Engineer: The target is holo-[acyl-carrier-protein] synthase from Streptococcus pneumoniae: MIVGHGIDIEELASIESAVTRHEGFAKRVLTAQEMERFTSLKGRRQIEYLAGRWSAKEAFSKAMGTGISKLGFQDLEVLNNERGAPYFSQAPFSGKIWLSISHTDQFVTASVILEENHES

The starting nanobody, numbered sequentially along its chain, is: EVQLVESGGGLVQPGRSLTLSCAASGFTVSDYDVGWYRQAPGKQRELVAAIIADITRYIDSVRGRFTISRDNAKNSIYLQMNSLRPEDTALYYCARGDPKENGRIIFEYWGQGTQVTVSS

Modelled complex:
Amino acid sequence: MIVGHGIDIEELASIESAVTRHEGFAKRVLTAQEMERFTSLKGRRQIEYLAGRWSAKEAFSKAMGTGISKLGFQDLEVLNNERGAPYFSQAPFSGKIWLSISHTDQFVTASVILEENHES
Amino acid sequence: EVQLVESGGGLVQPGRSLTLSCAASGFTVSDYDVGWYRQAPGKQRELVAAIIADITRYIDSVRGRFTISRDNAKNSIYLQMNSLRPEDTALYYCARGDPKENGRIIFEYWGQGTQVTVSS
Repeated sequence: MIVGHGIDIEELASIESAVTRHEGFAKRVLTAQEMERFTSLKGRRQIEYLAGRWSAKEAFSKAMGTGISKLGFQDLEVLNNERGAPYFSQAPFSGKIWLSISHTDQFVTASVILEENHES
Repeated sequence: EVQLVESGGGLVQPGRSLTLSCAASGFTVSDYDVGWYRQAPGKQRELVAAIIADITRYIDSVRGRFTISRDNAKNSIYLQMNSLRPEDTALYYCARGDPKENGRIIFEYWGQGTQVTVSS
């Protein structure tokens, strides 16, 4: 049973500005493992990575219905599986979490669906 | 001593606009995350708008109608509310969150609030 759905869209320029103007912004958003990947990337790909994780974590918070005040970015972790698809490796939800991230030259978007077992 | 003083609330008809103001003292608004909460009678307080590392965030029900901003010279935080609806009726609080909280978005100080009532 689907119990939550969230979507988020962000401008890449806004994320780039935040990381440029605020020392530590990436560290606030990313876990240590995500940060390792972030620092290995350069230029536009680095900004796309950060924007994708921000957007995914925002979409998750919306799907939970808790809003932006009850979940910290460090409570959530998004890694890539062997096929390169993003997934939540750490989140306060015990059911299935479906995640998709897409981007253009200007925007990133993420969609999260929360699914629990169907009651008998 | 940290203080947040909200003003600008009132009784207005649906479709009208209000600007809420929050005068901050005891800290510099540009150094902190800032936001606006609202609480309707019998409901939990919800964060409706925030500025986090210069990125503005809104709940979906106010996106496109509300605009959060801050004026560093006046050490003040604003919420421009356009196209007001009866469901926007609530006590509105400004809030501050410490960006040094290891990636958690926690708002720890609130003012006493300003009442917004939207009715025909």

Analyst: All structures and shifts in binding here are computed, not measured.

Engineer: Is the variant with binder serine 30 changed to aspartate a stronger or weaker binder than the start?

Analyst: Stronger, by prediction. Ser30 in CDR1 has no stable partner, while Asp30 forms a salt bridge with target Arg21, which likely explains the gain. Binder Ala53 and Asp54 also settle against target Ala18. This becomes the current lead.

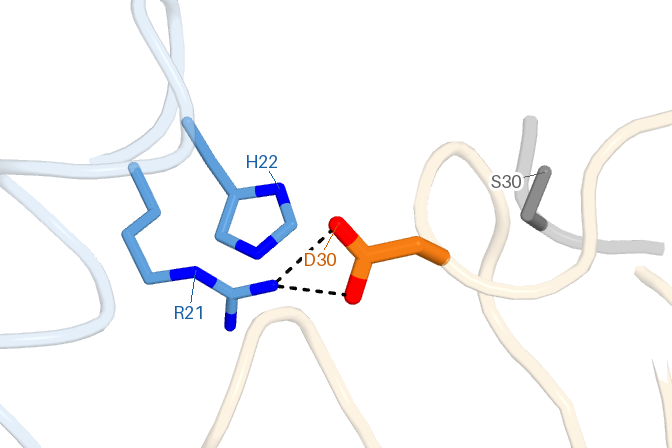
Serine 30 to aspartate, with the old side chain gray, the new one orange, and target Arg21 and His22 blue. In every panel, a dashed line is a polar contact in that particular model; some don't hold up in repeat predictions, and the text doesn't count them.

Engineer: Consider aspartate 30 to serine, isoleucine 55 to proline, lysine 100 to asparagine and glutamate 101 to proline. Do they raise, lower or preserve binding?

Analyst: They lower predicted binding sharply, leaving no reliable pose. The changes remove the partner of target Arg21 and replace CDR2's Ile55, which nestles against target Ile15, Phe25 and Trp54. Either could matter, but neither is isolated.

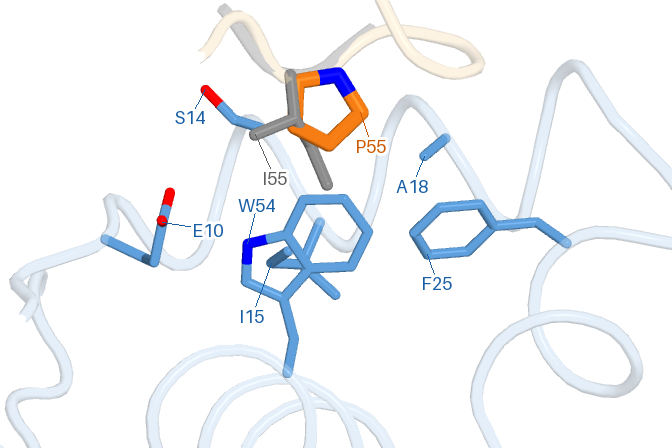
Isoleucine 55 to proline, with target Ile15, Ala18, Phe25 and Trp54.

Engineer: Would proline 99 to tyrosine strengthen the binder's grip?

Analyst: No, the modelled grip weakens. Either residue at this CDR3 position rests against target Arg28, but binder Asp30 loses its bridge to target Arg21. Binder Arg57 gains bridges to target Asp8 and Glu10, so the larger ring may shift how the binder sits.

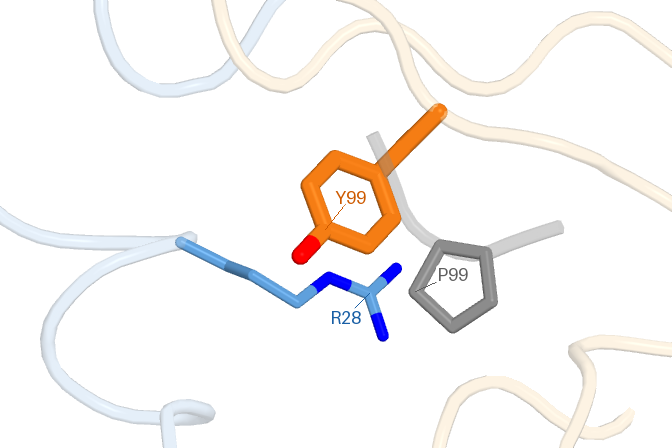
Proline 99 to tyrosine, with target Arg28.

Engineer: Take isoleucine 55 to valine, arginine 57 to alanine, lysine 100 to glutamine and glutamate 101 to proline. Is that variant worse at binding than the current lead?

Analyst: No, it is predicted to be slightly better. Val55 keeps the hydrophobic contacts with target Ile15, Phe25 and Trp54, while Ala57 gives up a salt bridge to target Glu58. Contacts at positions 100 and 101 stay alike, and framework Leu47 now meets target Ser69. No single change can take the credit, and all four carry forward.

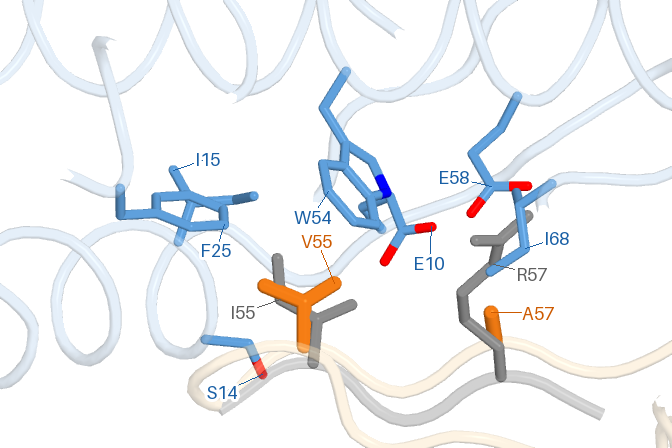
Isoleucine 55 to valine and arginine 57 to alanine, with target Ile15, Phe25, Trp54, Glu58 and Ile68.

Engineer: Should I expect aspartate 98 to glutamate to boost binding?

Analyst: No, expect a large decline. Neither residue at this CDR3 position holds onto the target. Elsewhere, CDR2 loses packing against target Ser17 and Ala18 while CDR3 makes new contacts, suggesting that the longer side chain acts indirectly.

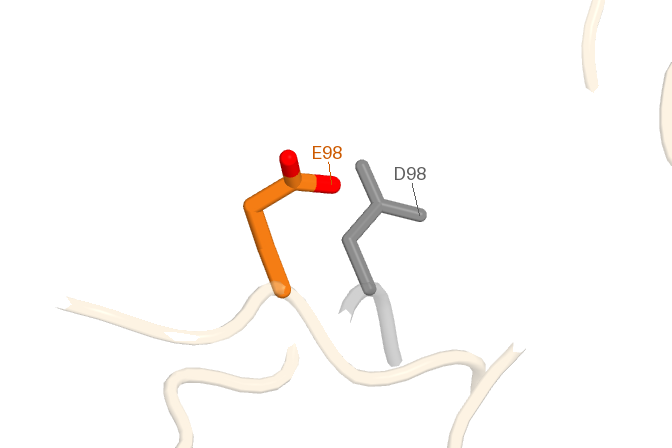
Aspartate 98 to glutamate, with no target residue near enough to draw.

Engineer: If the binder carried glutamate 108 to aspartate, would binding get stronger?

Analyst: Yes, predicted binding gets stronger, and the change joins the current lead. This CDR3 position has no lasting target contact before or after. Binder Gln100 gains a backbone hydrogen bond to target Arg28, so the shorter side chain may help position the loop.

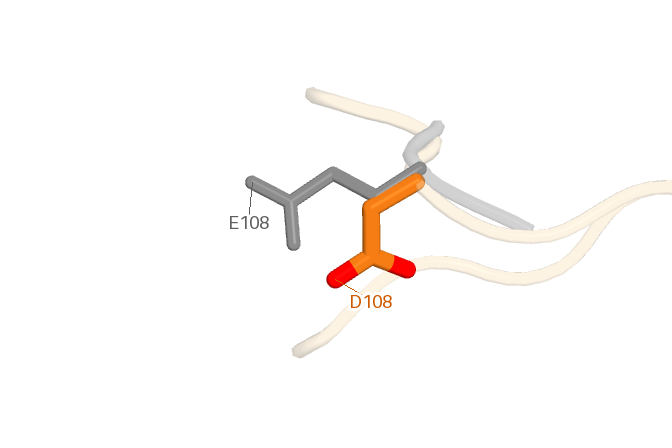
Glutamate 108 to aspartate, with no target residue near enough to draw.

Engineer: Is the variant with isoleucine 52 to leucine, alanine 53 to glycine, aspartate 54 to proline and glutamine 100 to asparagine stronger or weaker than the current lead?

Analyst: Far weaker in the prediction, and its placement is uncertain. In the current lead, Ala53 fits against target Ala18, His22 and Phe25, while Asp54 hydrogen-bonds to target Ser17 and His22 and pairs with target Arg21. Glycine and proline lack the groups for those jobs, though the other changes may contribute.

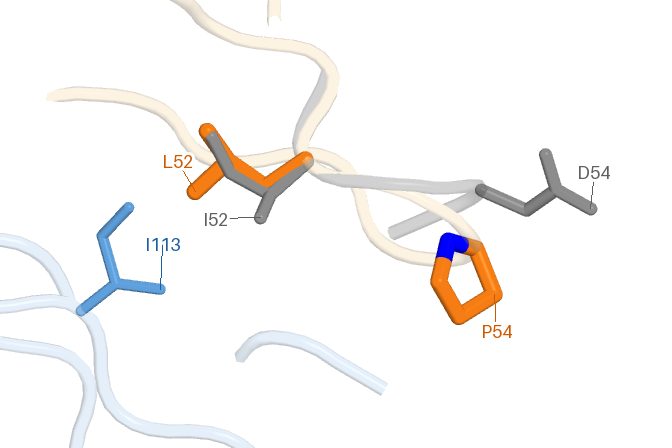
Aspartate 54 to proline and isoleucine 52 to leucine, with the earlier binder overlaid on the variant's pose and target Ile113 drawn.

Engineer: Consider alanine 57 to lysine. Does it raise, lower or preserve binding?

Analyst: It lowers computed binding. Ala57 in CDR2 only grazes the target, whereas Lys57 bridges to target Asp8 and Glu10 and lies against target Trp54, Glu58 and Ile68. However, binder Val55 loses target Ile15 and Phe25. The new charge pairs apparently fail to repay that hydrophobic packing.

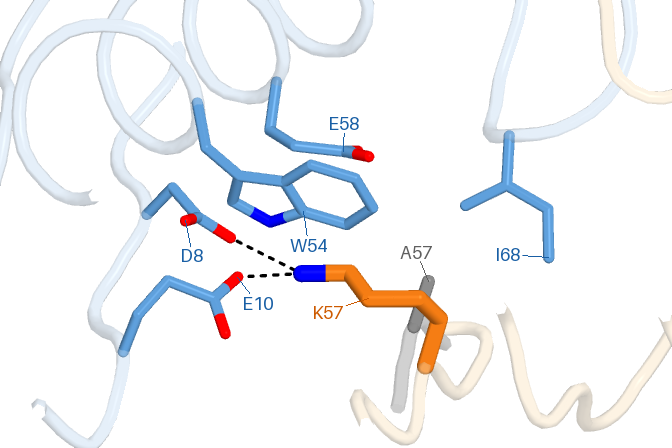
Alanine 57 to lysine, with target Asp8, Glu10, Trp54, Glu58 and Ile68.

Engineer: Would isoleucine 52 to leucine alone strengthen the grip?

Analyst: No, it weakens the predicted grip. Leu52 keeps this CDR2 position's contact with target Trp54 and adds target Phe73, but binder Asp54 loses its hydrogen bond to target His22, and some framework packing goes too. Moving the side chain's branch may disturb the surrounding fit.

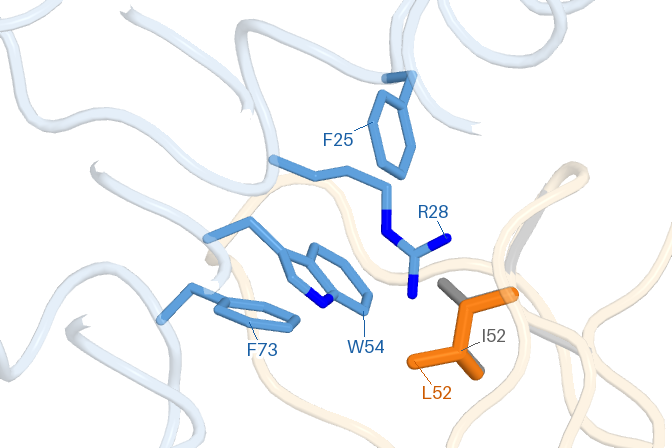
Isoleucine 52 to leucine, with target Phe25, Arg28, Trp54 and Phe73.

Engineer: Is the proline 101 to glutamate variant worse at binding than the current lead?

Analyst: No, it is predicted to be about equivalent. Both residues make a backbone hydrogen bond to target Gln74, which may be why the side chain matters little, although binder Arg104 loses its bridge to target Asp75. The current lead keeps Pro101.

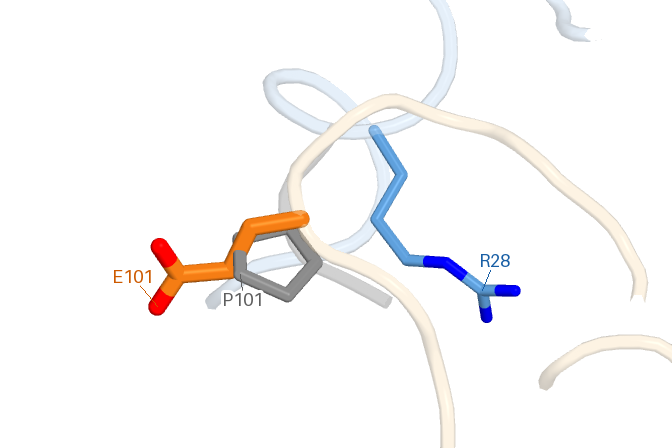
Proline 101 to glutamate, with target Arg28.

Engineer: Should I expect arginine 104 to aspartate to boost binding?

Analyst: No, expect a decline. Arg104 in CDR3 lies against target Gly72 and pairs with target Asp75, while Asp104 merely brushes the surface. Neighboring binder residues also lose contacts with target Phe73 and Gln74. The reversed charge probably unsettles this stretch of the loop.

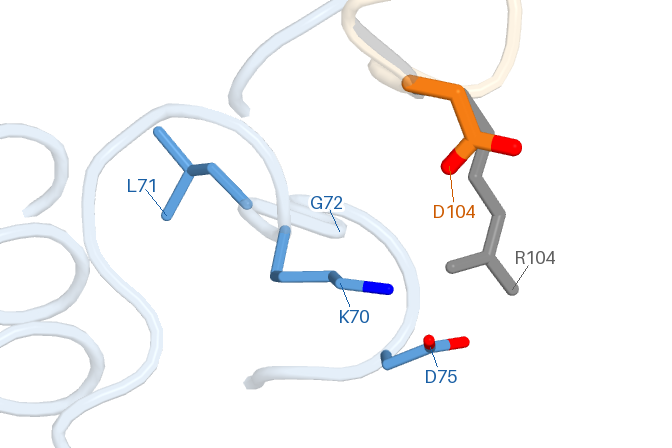
Arginine 104 to aspartate, with target Lys70, Leu71, Gly72 and Asp75.

Engineer: If the binder carried aspartate 54 to tryptophan, would binding get stronger?

Analyst: No, modelled binding weakens greatly, and no dependable pose emerges. Binder Asp54 ties together target Ser17, Arg21 and His22. A bulky, uncharged ring cannot reproduce that polar network and probably crowds the site.

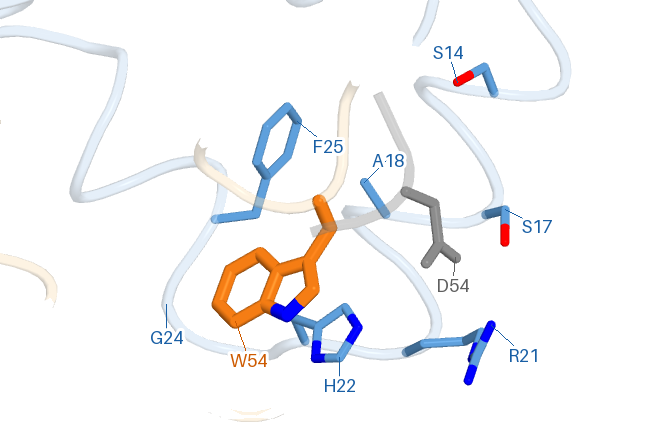
Aspartate 54 to tryptophan, with target Ser17, Ala18, Arg21 and His22.

Engineer: Is the variant with valine 55 to isoleucine, alanine 57 to arginine, glutamine 100 to lysine and proline 101 to glutamate stronger or weaker than the current lead?

Analyst: Much weaker, as computed. Arg57 regains its bridge to target Glu58 but sits near the like charge of target Lys70. Lys100 lacks the backbone bond to target Arg28, and CDR2 loses packing against target Ser17 and Ala18. Undoing these four changes costs more than making them gains, perhaps because binder Asp108 is now present.

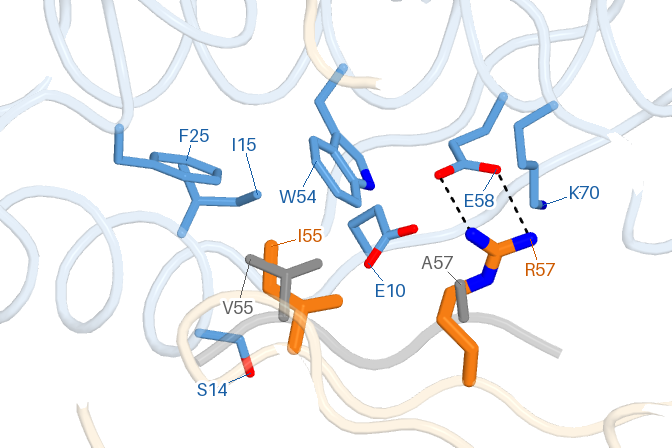
Valine 55 to isoleucine and alanine 57 to arginine, with target Phe25, Trp54, Glu58 and Lys70.

Engineer: Consider valine 29 to alanine, aspartate 30 to serine, proline 99 to arginine and glutamine 100 to aspartate. Do they raise, lower or preserve binding?

Analyst: They lower predicted binding steeply, with no trustworthy placement. Val29 has no regular target contact, but Asp30 pairs with target Arg21, and Pro99 and Gln100 both engage target Arg28. Binder Arg99 might repel that arginine, though the causes cannot be separated.

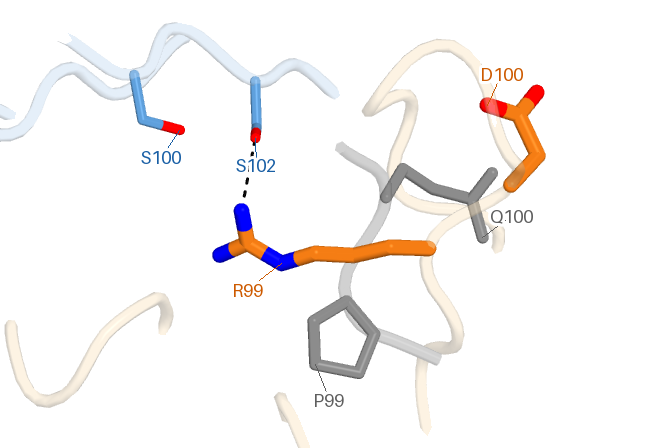
Proline 99 to arginine and glutamine 100 to aspartate, with the earlier binder overlaid on the variant's pose and target Ser100 and Ser102 drawn.

Engineer: Would aspartate 54 to proline, valine 55 to leucine, proline 99 to tyrosine and glutamine 100 to aspartate strengthen the grip?

Analyst: No, the predicted grip is far weaker and the pose unresolved. The changes replace CDR2 residues that meet target Arg21 and Phe25, and CDR3 residues that meet target Arg28. Losing binder Asp54 is a plausible cause, but Tyr99 also hurts on its own.

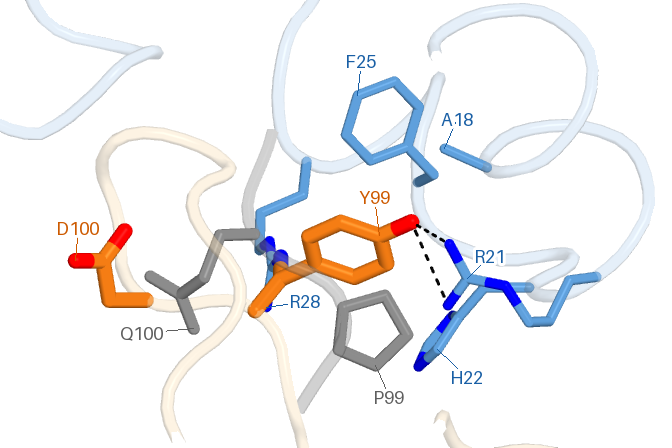
Proline 99 to tyrosine and glutamine 100 to aspartate, with the earlier binder overlaid on the variant's pose and target Arg21, His22, Phe25 and Arg28 drawn.

Engineer: Which design is best overall?

Analyst: The one carrying Asp30, Val55, Ala57, Gln100, Pro101 and Asp108, predicted to bind far better than the start: EVQLVESGGGLVQPGRSLTLSCAASGFTVDDYDVGWYRQAPGKQRELVAAIIADVTAYIDSVRGRFTISRDNAKNSIYLQMNSLRPEDTALYYCARGDPQPNGRIIFDYWGQGTQVTVSS

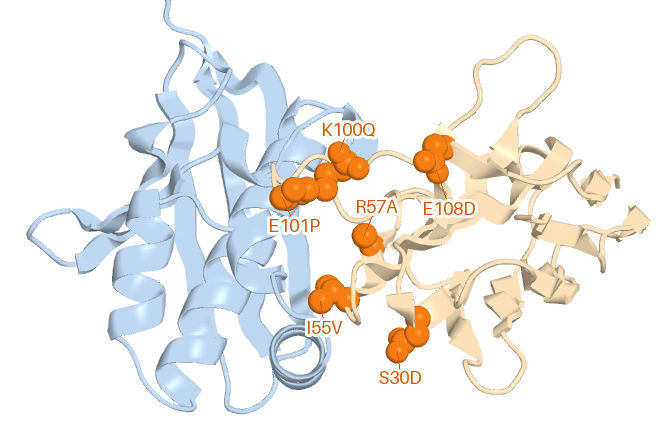
The final complex, with the target pale blue, the binder pale orange and side chains that differ from the start as orange spheres.

Engineer: What does this target want from a binder?

Analyst: The predictions favor acidic side chains facing its arginines: binder Asp30 and Asp54 at target Arg21, and binder Asp33 at target Arg28. They favor compact hydrophobic residues, binder Ile52, Ala53 and Val55, on the patch around target Phe25 and Trp54, with a small residue at binder position 57.

In CDR3, they favor Pro99 against target Arg28, backbone hydrogen bonds to target Arg28, Phe73 and Gln74, a positive Arg104 near target Asp75, and aspartate over glutamate at binder positions 98 and 108. Position 101 accepts proline or glutamate.

In the binder, avoid bulky rings at 54 and 99, leucine at 52, long positive side chains at 57 and aspartate at 104. Be wary of new contacts that cost CDR2 its existing fit.